The target was a DUF4160 domain-containing protein from Pseudomonadota.

Target sequence: MPAILTLNGLKVVIYPADHRPAHVHVQGAGFEIVFDLNCPDGPLDVRNIKGNVSNASIRRVAKLIVPSLSTLCGAWRDIHGNYK

Starting nanobody, numbered sequentially: EVQLVESGGGLVQPGGSLRLSCAASGFAVSDADMGWFRQAPGQEREFVALISGDGLFRDYEDSAKGRFTISRDNAKNTVYLQMNSLKPEDTGVYFCAATFSDDLEYRNMDYWGQGTQVTVSS

This is the structural model for those sequences.
């Protein structure tokens, strides 16, 4: 599945079949974190976690993603229209 | 000197609400990641909620999702925990915590408040 962004080996994905509210899937080695984007201004909220990932790693992933929030919200709107 | 002072705890019936406050001094709350933790008697402190220093990331313990909201007011240098739909399982001492560290296990926060008691009982 093509990523919207790749950051430090993490794939950030928005699926055409995803439903509101606006969110992204962040996929790493053996885990996935789903963040609600709360577009347009955030904040990122952790929605769901699959696989094994520590709270410290979740925090680090979030901090890597935050600078791209505007891009991700734009991508969501391009694919799905409204944020909610 | 860094200080964190919690307030707003109390006794509340199940389904009720409380708003906890954490007044910070010695640093700006926007410079630190800030969190709330709780501890029931005989248990370890457990993560409840975190807000990043820039305010752009939040995380919550699974049982708190949809019920609790962490927020902050930079002008008052204060972090809040709004707790709705409270359950007896939420009973405990709630601690505010702050860290300036880039690499964190949540229990390794740099600074801790004294705690405020929350009791949810019929």
């Amino acid at each position: 599945m093509p990523a919207i962004l790749t950051l430090n080996g993490l794939k950030v994905v928005i699926y055409p079949a995803d439903h509101r509210p606006a969110h992204v899937h962040v996929q790493g080695a053996g885990f996935e974190i789903v963040f609600d984007l709360n577009c347009p201004d955030g904040p990122l909220d952790v929605r769901n976690i699959k696989g094994n990932v520590s709270n410290a790693s979740i925090r680090r992933v979030a901090k890597l993603i935050v600078p791209s929030l505007s891009t991700l919200c734009g991508a969501w709107r391009d694919i799905h229209g409204n944020y909610k | 000197e860094v200080q964190l002072v919690e307030s707003g705890g109390g006794l509340v019936q199940p389904g009720g609400s409380l708003r906890l406050s954490c007044a910070a001094s010695g640093f700006a709350v926007s410079d630190a990641d800030m969190g709330w933790f709780r501890q029931a008697p005989g248990q370890e402190r457990e993560f409840v909620a975190l807000i990043s220093g820039d305010g752009l990331f939040r995380d919550y313990e699974d049982s708190a999702k949809g019920r609790f909201t962490i927020s902050r007011d930079n002008a008052k240098n204060t972090v809040y925990l709004q707790m709705n739909s409270l359950k007896p399982e939420d009973t405990g001492v709630y601690f505010c915590a702050a860290t300036f560290s880039d690499d964190l296990e949540y229990r390794n926060m740099d600074y801790w408040g004294q705690g405020t008691q929350v009791t949810v009982s019929s």

All structures and outcomes described here were predicted by computation, and none was verified by experiment.

## Variant 1: positions 56 and 59

In silico, mutating the binder from L to F at position 56 and D to L at position 59 lowered affinity. In the starting CDR2, L56 had lain against target V66 and made a backbone hydrogen bond with target L44, while D59 had touched target V46. The variant could not be placed reliably on the target, so its contacts offered no explanation.

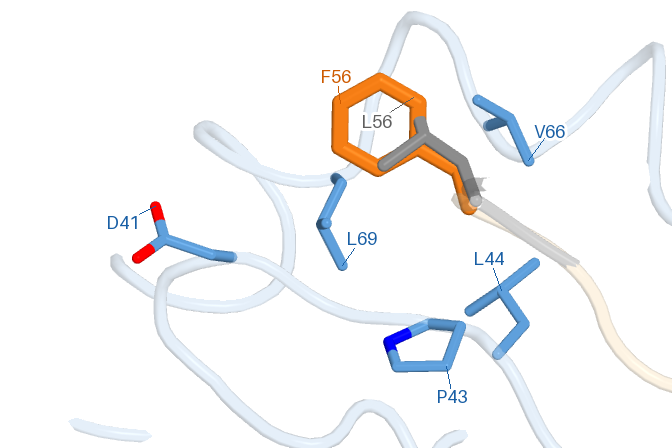
L to F at position 56 beside target P43, L44 and V66, with the old side chain gray, the new one orange and target residues blue. Throughout, dashed lines are the polar contacts of just the one model drawn; only those that persist from model to model count as bonds in the text.

## Variant 2: positions 53 and 105

The form with G to A at position 53 and E to Y at position 105 was predicted to perform far better than the baseline. Binder position 53 made no lasting contact either way. In CDR3, E105 had only grazed target S54, whereas Y105 rested on target N52. The binder shifted, bringing its L56 against target A62 and K63 and its F57 against target L44, though its D33 lost a salt bridge to target K63.

Added packing may have helped, or alanine may have stiffened CDR2. Both mutations entered the new baseline.

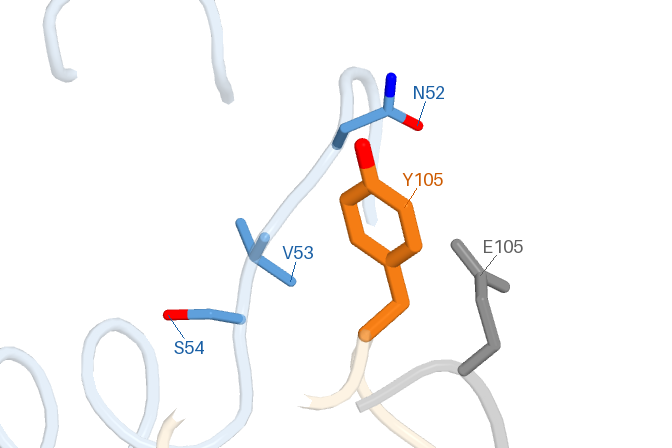
E to Y at position 105 near target N52, V53 and S54, with the old binder overlaid on the new pose.

## Variant 3: positions 57 and 105

The predicted effect of F to L at position 57 and Y to E at position 105 was much weaker binding. Binder F57 had nestled among target L44, V46, I58, R59 and A62. The smaller leucine reached target F35 but lost I58 and R59, perhaps filling this largely hydrophobic patch less well. Binder position 105 also lost its packing on target N52.

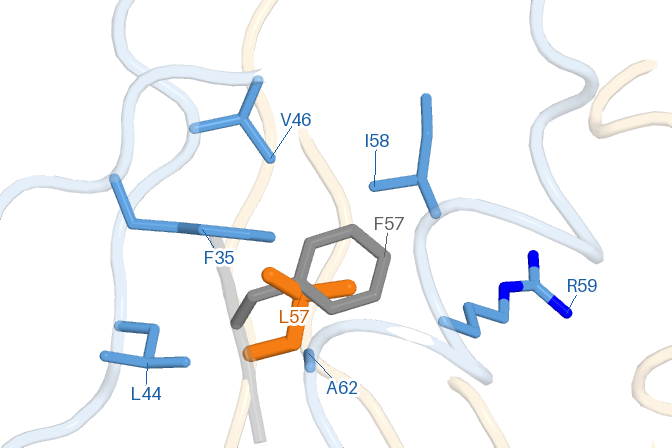
F to L at position 57 among target F35, L44, V46, I58, R59 and A62.

## Variant 4: positions 30 and 101

By the model's reckoning, S to T at position 30 and S to D at position 101 made a much weaker binder. Position 30 stayed out of the interface. Binder S101 had hydrogen-bonded through its backbone to target N55, but D101 held no steady contact, and neighboring D102 left target A56. A third consecutive aspartate may have unsettled the loop.

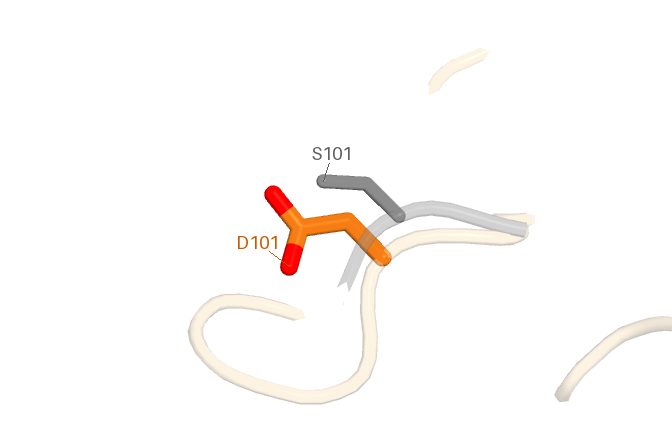
S to D at position 101, with no target residue near enough to draw.

## Variant 5: positions 102 and 105

With D to E at position 102 and Y to E at position 105, predicted affinity fell. Binder D102 had touched target A56 and formed a salt bridge with target R59. Glutamate kept the charge but only brushed target R59 and K63, suggesting that length mattered too. Binder position 105 also left target N52 and the pose moved, so the cause remained ambiguous.

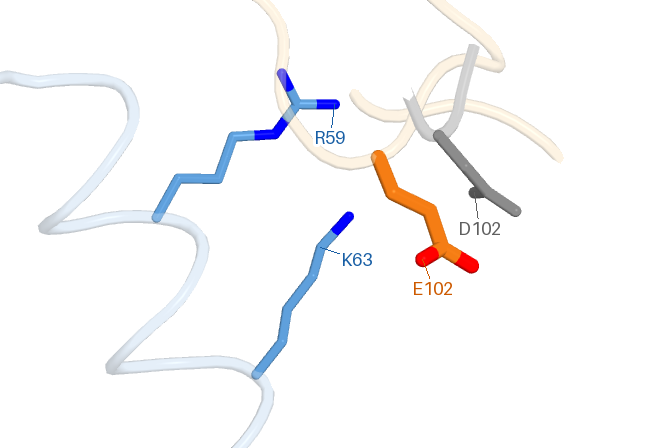
D to E at position 102 near target R59 and K63.

## Variant 6: positions 59 and 106

In silico, D to F at position 59 and Y to F at position 106 sharply lowered affinity. Binder F59 added target N55 and I58 to the existing V46 contact. However, binder Y106 had packed against target I49, V53 and I58 and paired its backbone with V53, while F106, in a shifted pose, met only target N55. The new ring at binder position 59 may have displaced CDR3, or the lost hydroxyl may have mattered.

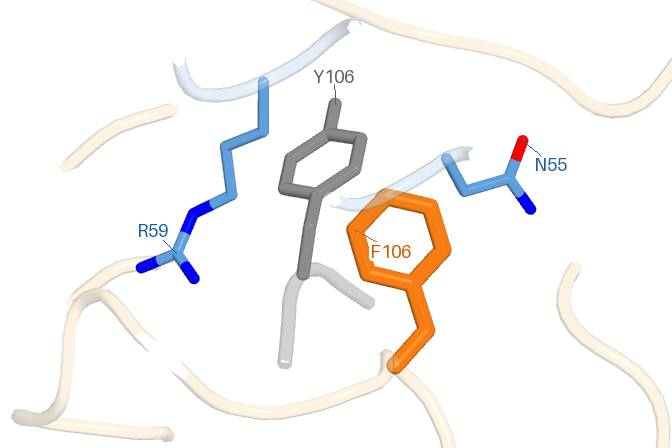
Y to F at position 106 near target N55 and R59.

## Variant 7: positions 59 and 106

The form with D to W at position 59 and Y to W at position 106 performed worse than the baseline in the model. Binder W59 spread across target V46, I49, N55 and I58, partly where binder Y106 had been, leaving W106 with only target N55. Again the pose shifted, consistent with two aromatic residues competing for one surface.

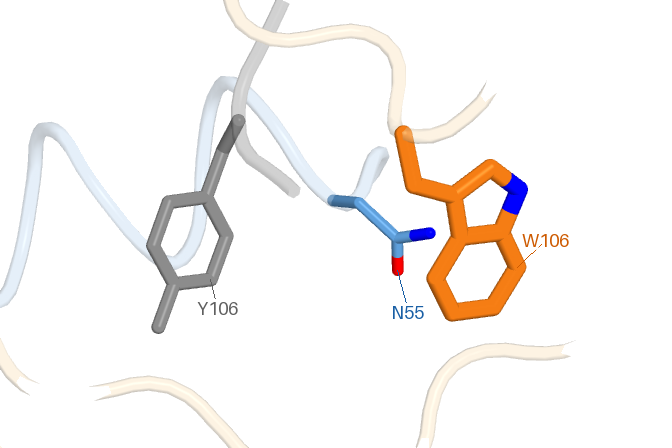
Y to W at position 106 beside target N55.

## Variant 8: positions 57 and 102

The computed effect of F to L at position 57 and D to E at position 102 was far weaker binding. Binder L57 again missed target I58 and R59, and binder E102 lay against target R59 without the former salt bridge. Each mutation preserved chemical class, yet each apparently disturbed a fit that depended on shape.

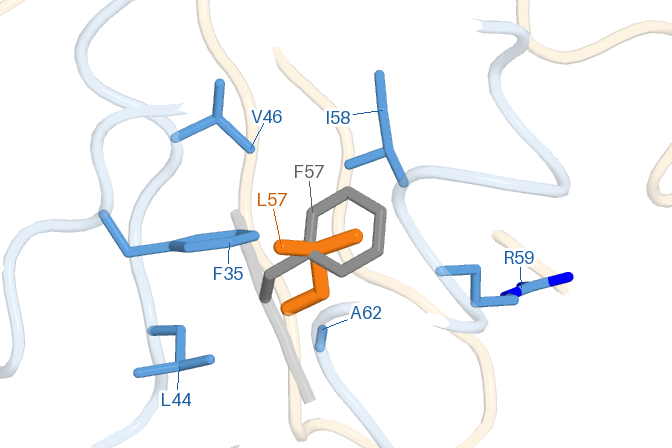
F to L at position 57, surrounded by target F35, L44, V46, I58, R59 and A62.

## Variant 9: positions 57 and 59

By the model's reckoning, the variant with F to L at position 57 and D to E at position 59 was a much weaker binder. Both original residues had touched target V46, so changing them together may have disrupted packing there. No dependable pose emerged to check this.

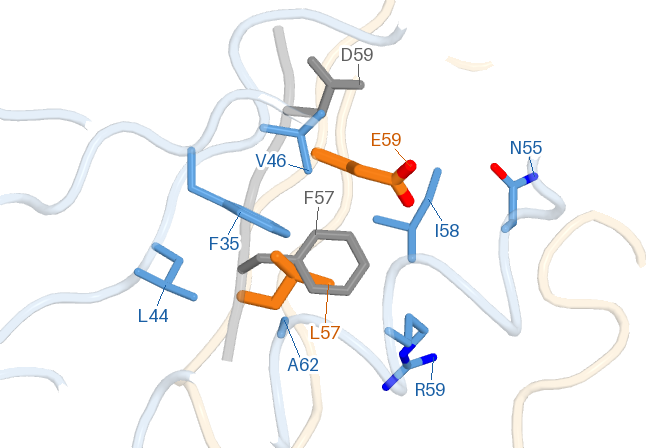
F to L at position 57 and D to E at position 59 near target V46, N55, I58 and A62.

## Variant 10: positions 33 and 58

With D to T at position 33 and R to S at position 58, computed affinity fell steeply. D33 in CDR1 had formed a salt bridge with target R59. R58 in CDR2 had formed another with target D45, packed against target P43 and paired its backbone with target L44 and V46. Neutral replacements could supply neither bridge, a plausible cause, although the variant's pose was uncertain.

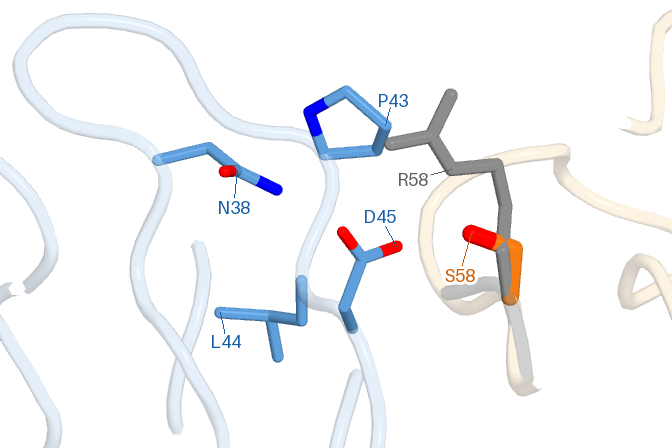
R to S at position 58, overlaid on the earlier pose near target P43, L44 and D45.

## Variant 11: positions 101 and 105

In silico, S to D at position 101 and Y to E at position 105 lowered affinity. As the pose moved, the backbone hydrogen bond from binder position 101 switched from target N55 to R59. Binder E105 only skimmed target S54, N55 and A56. Binder D33 regained its bridge to target K63, but this apparently did not offset the packing lost at binder positions 56 and 105 or the added charge in CDR3.

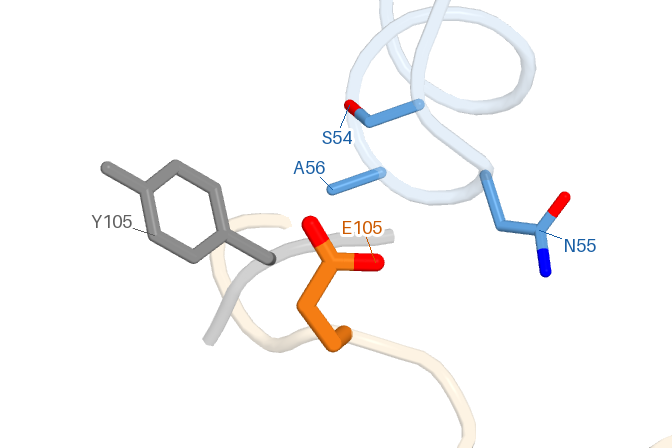
Y to E at position 105 near target S54, N55 and A56.

## Variant 12: positions 104 and 108

The form with L to D at position 104 and N to S at position 108 was predicted to perform worse than the baseline. Binder L104 had shared a backbone hydrogen bond with target N55, which D104 scarcely reached, and binder S108 lost a faint contact with the same residue. The new side chains may have broken that bond indirectly by reshaping CDR3.

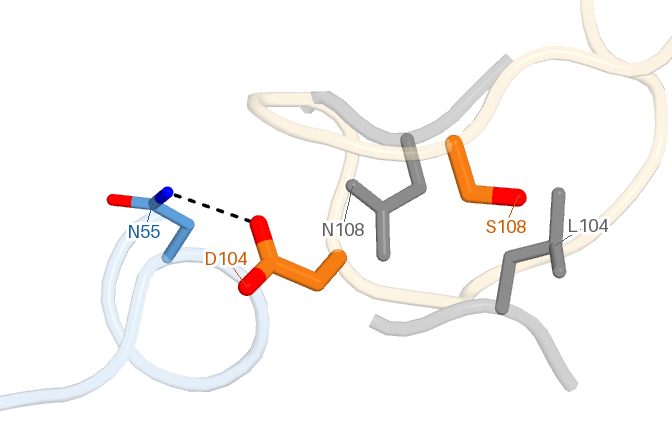
L to D at position 104 and N to S at position 108 near target N55.

## Variant 13: positions 105 and 110

The predicted effect of Y to E at position 105 and D to E at position 110 was stronger binding. In a shifted pose, binder E105 packed against target S54, N55 and A56, hydrogen-bonding to S54 and to the backbone of the other two. This site lay at the start of a helix, where free backbone amides typically suit a carboxylate. Binder D33 also recovered its bridge to target K63, and binder L50 met target R59.

Binder position 110 made no steady contact before or after. Since the same mutation at position 105 had appeared in three losing variants, E110 may have helped by positioning the loop. Both mutations were carried into the baseline.

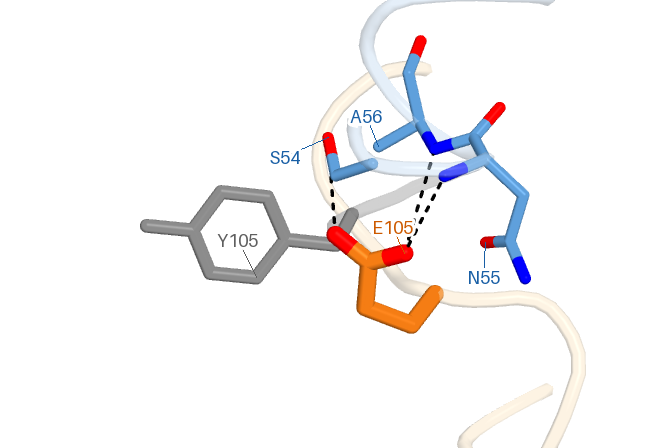
Y to E at position 105 beside target S54, N55 and A56, with the old binder overlaid on the new pose.

## Variant 14: positions 56 and 57

By the model's reckoning, L to R at position 56 and F to L at position 57 gave a far weaker binder than the new baseline. Binder L56 had touched target V66, and F57 had contacted target F35, V46, I58, R59 and A62. Adding charge and removing the ring may have undermined this hydrophobic packing, but no reliable pose showed how.

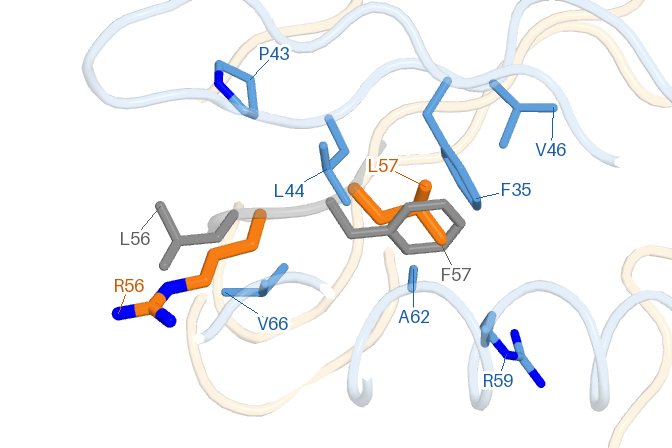
L to R at position 56 and F to L at position 57 near target F35, L44, A62 and V66.

## Variant 15: positions 57 and 101

With F to L at position 57 and S to D at position 101, modelled affinity dropped sharply. Binder L57 gained target L44 but lost V46 and I58. Binder D101 lacked serine's backbone hydrogen bond to target R59, and the bridge from binder D33 to target K63 disappeared. Either mutation could have contributed.

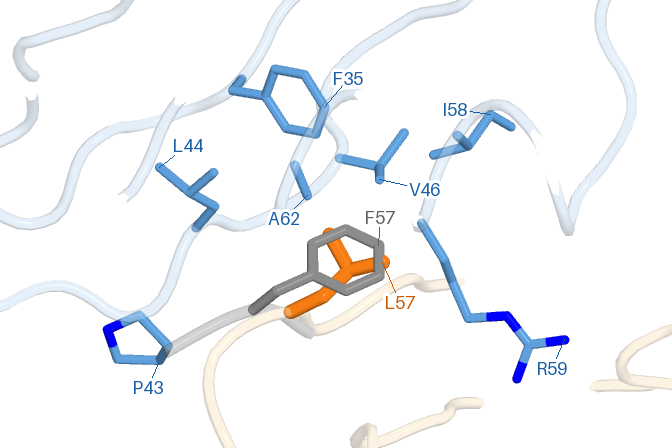
F to L at position 57 beside target F35, L44, V46, I58, R59 and A62.

## Variant 16: positions 56 and 102

In silico, L to R at position 56 and D to E at position 102 lowered affinity. Binder R56 kept leucine's contacts with target L44 and V66. Binder D102 had packed against target R60 and K63, with a backbone hydrogen bond to the former and a salt bridge to the latter. E102 made only a backbone hydrogen bond to target R59, making it the likelier cause.

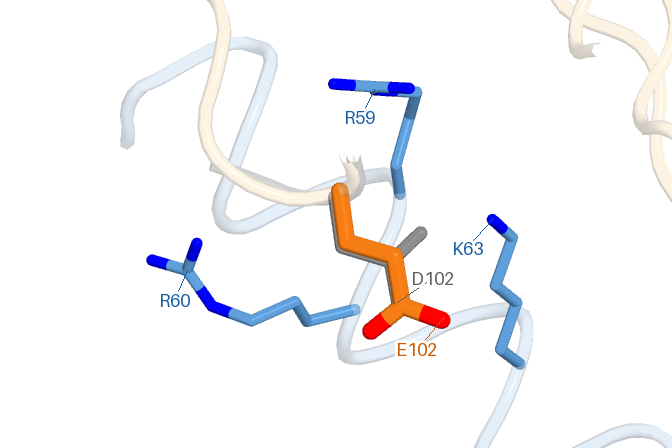
D to E at position 102 near target R59, R60 and K63.

## What the predictions favored

The best design was variant 13: EVQLVESGGGLVQPGGSLRLSCAASGFAVSDADMGWFRQAPGQEREFVALISADGLFRDYEDSAKGRFTISRDNAKNTVYLQMNSLKPEDTGVYFCAATFSDDLEYRNMEYWGQGTQVTVSS

It was predicted to bind far better than the start, with moderate confidence in its interface. Because position 105 had reverted, its only net mutations were G to A at position 53 and D to E at position 110. Neither made steady target contact, so any benefit probably came through loop shape.

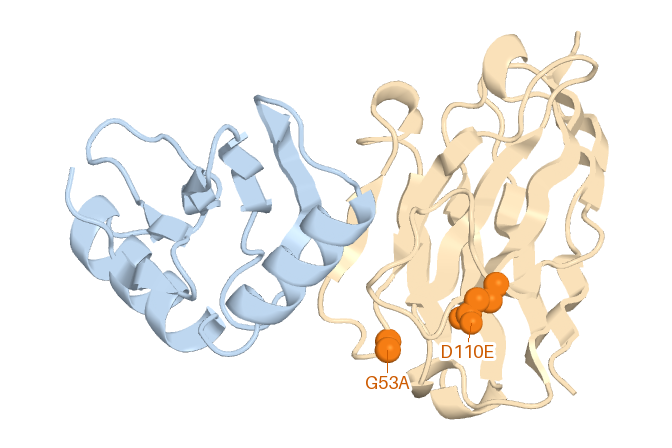
The final complex, with the target pale blue, the binder pale orange and side chains that differ from the start as orange spheres.

In the binder's CDR2, the predictions favored an aromatic F57 on the hydrophobic patch between the target's strands and helix. L56 and R58 flanked it and paired with the target's strand backbone, with R58 also bridging to target D45. Along the basic helix, they favored short acidic side chains at binder positions 33, 102 and 103, facing target R59, R60 and K63. Binder E105 capped the start of that helix, supported by a small, neutral S101 and by L104 and Y106.

The predictions disfavored binders with leucine at position 57, glutamate at 102, aspartate at 101 or 104, neutral residues at both 33 and 58, or any tested replacement at 56, 59 or 106. All mutations were made in pairs, so these preferences were inferences, best supported for keeping F57.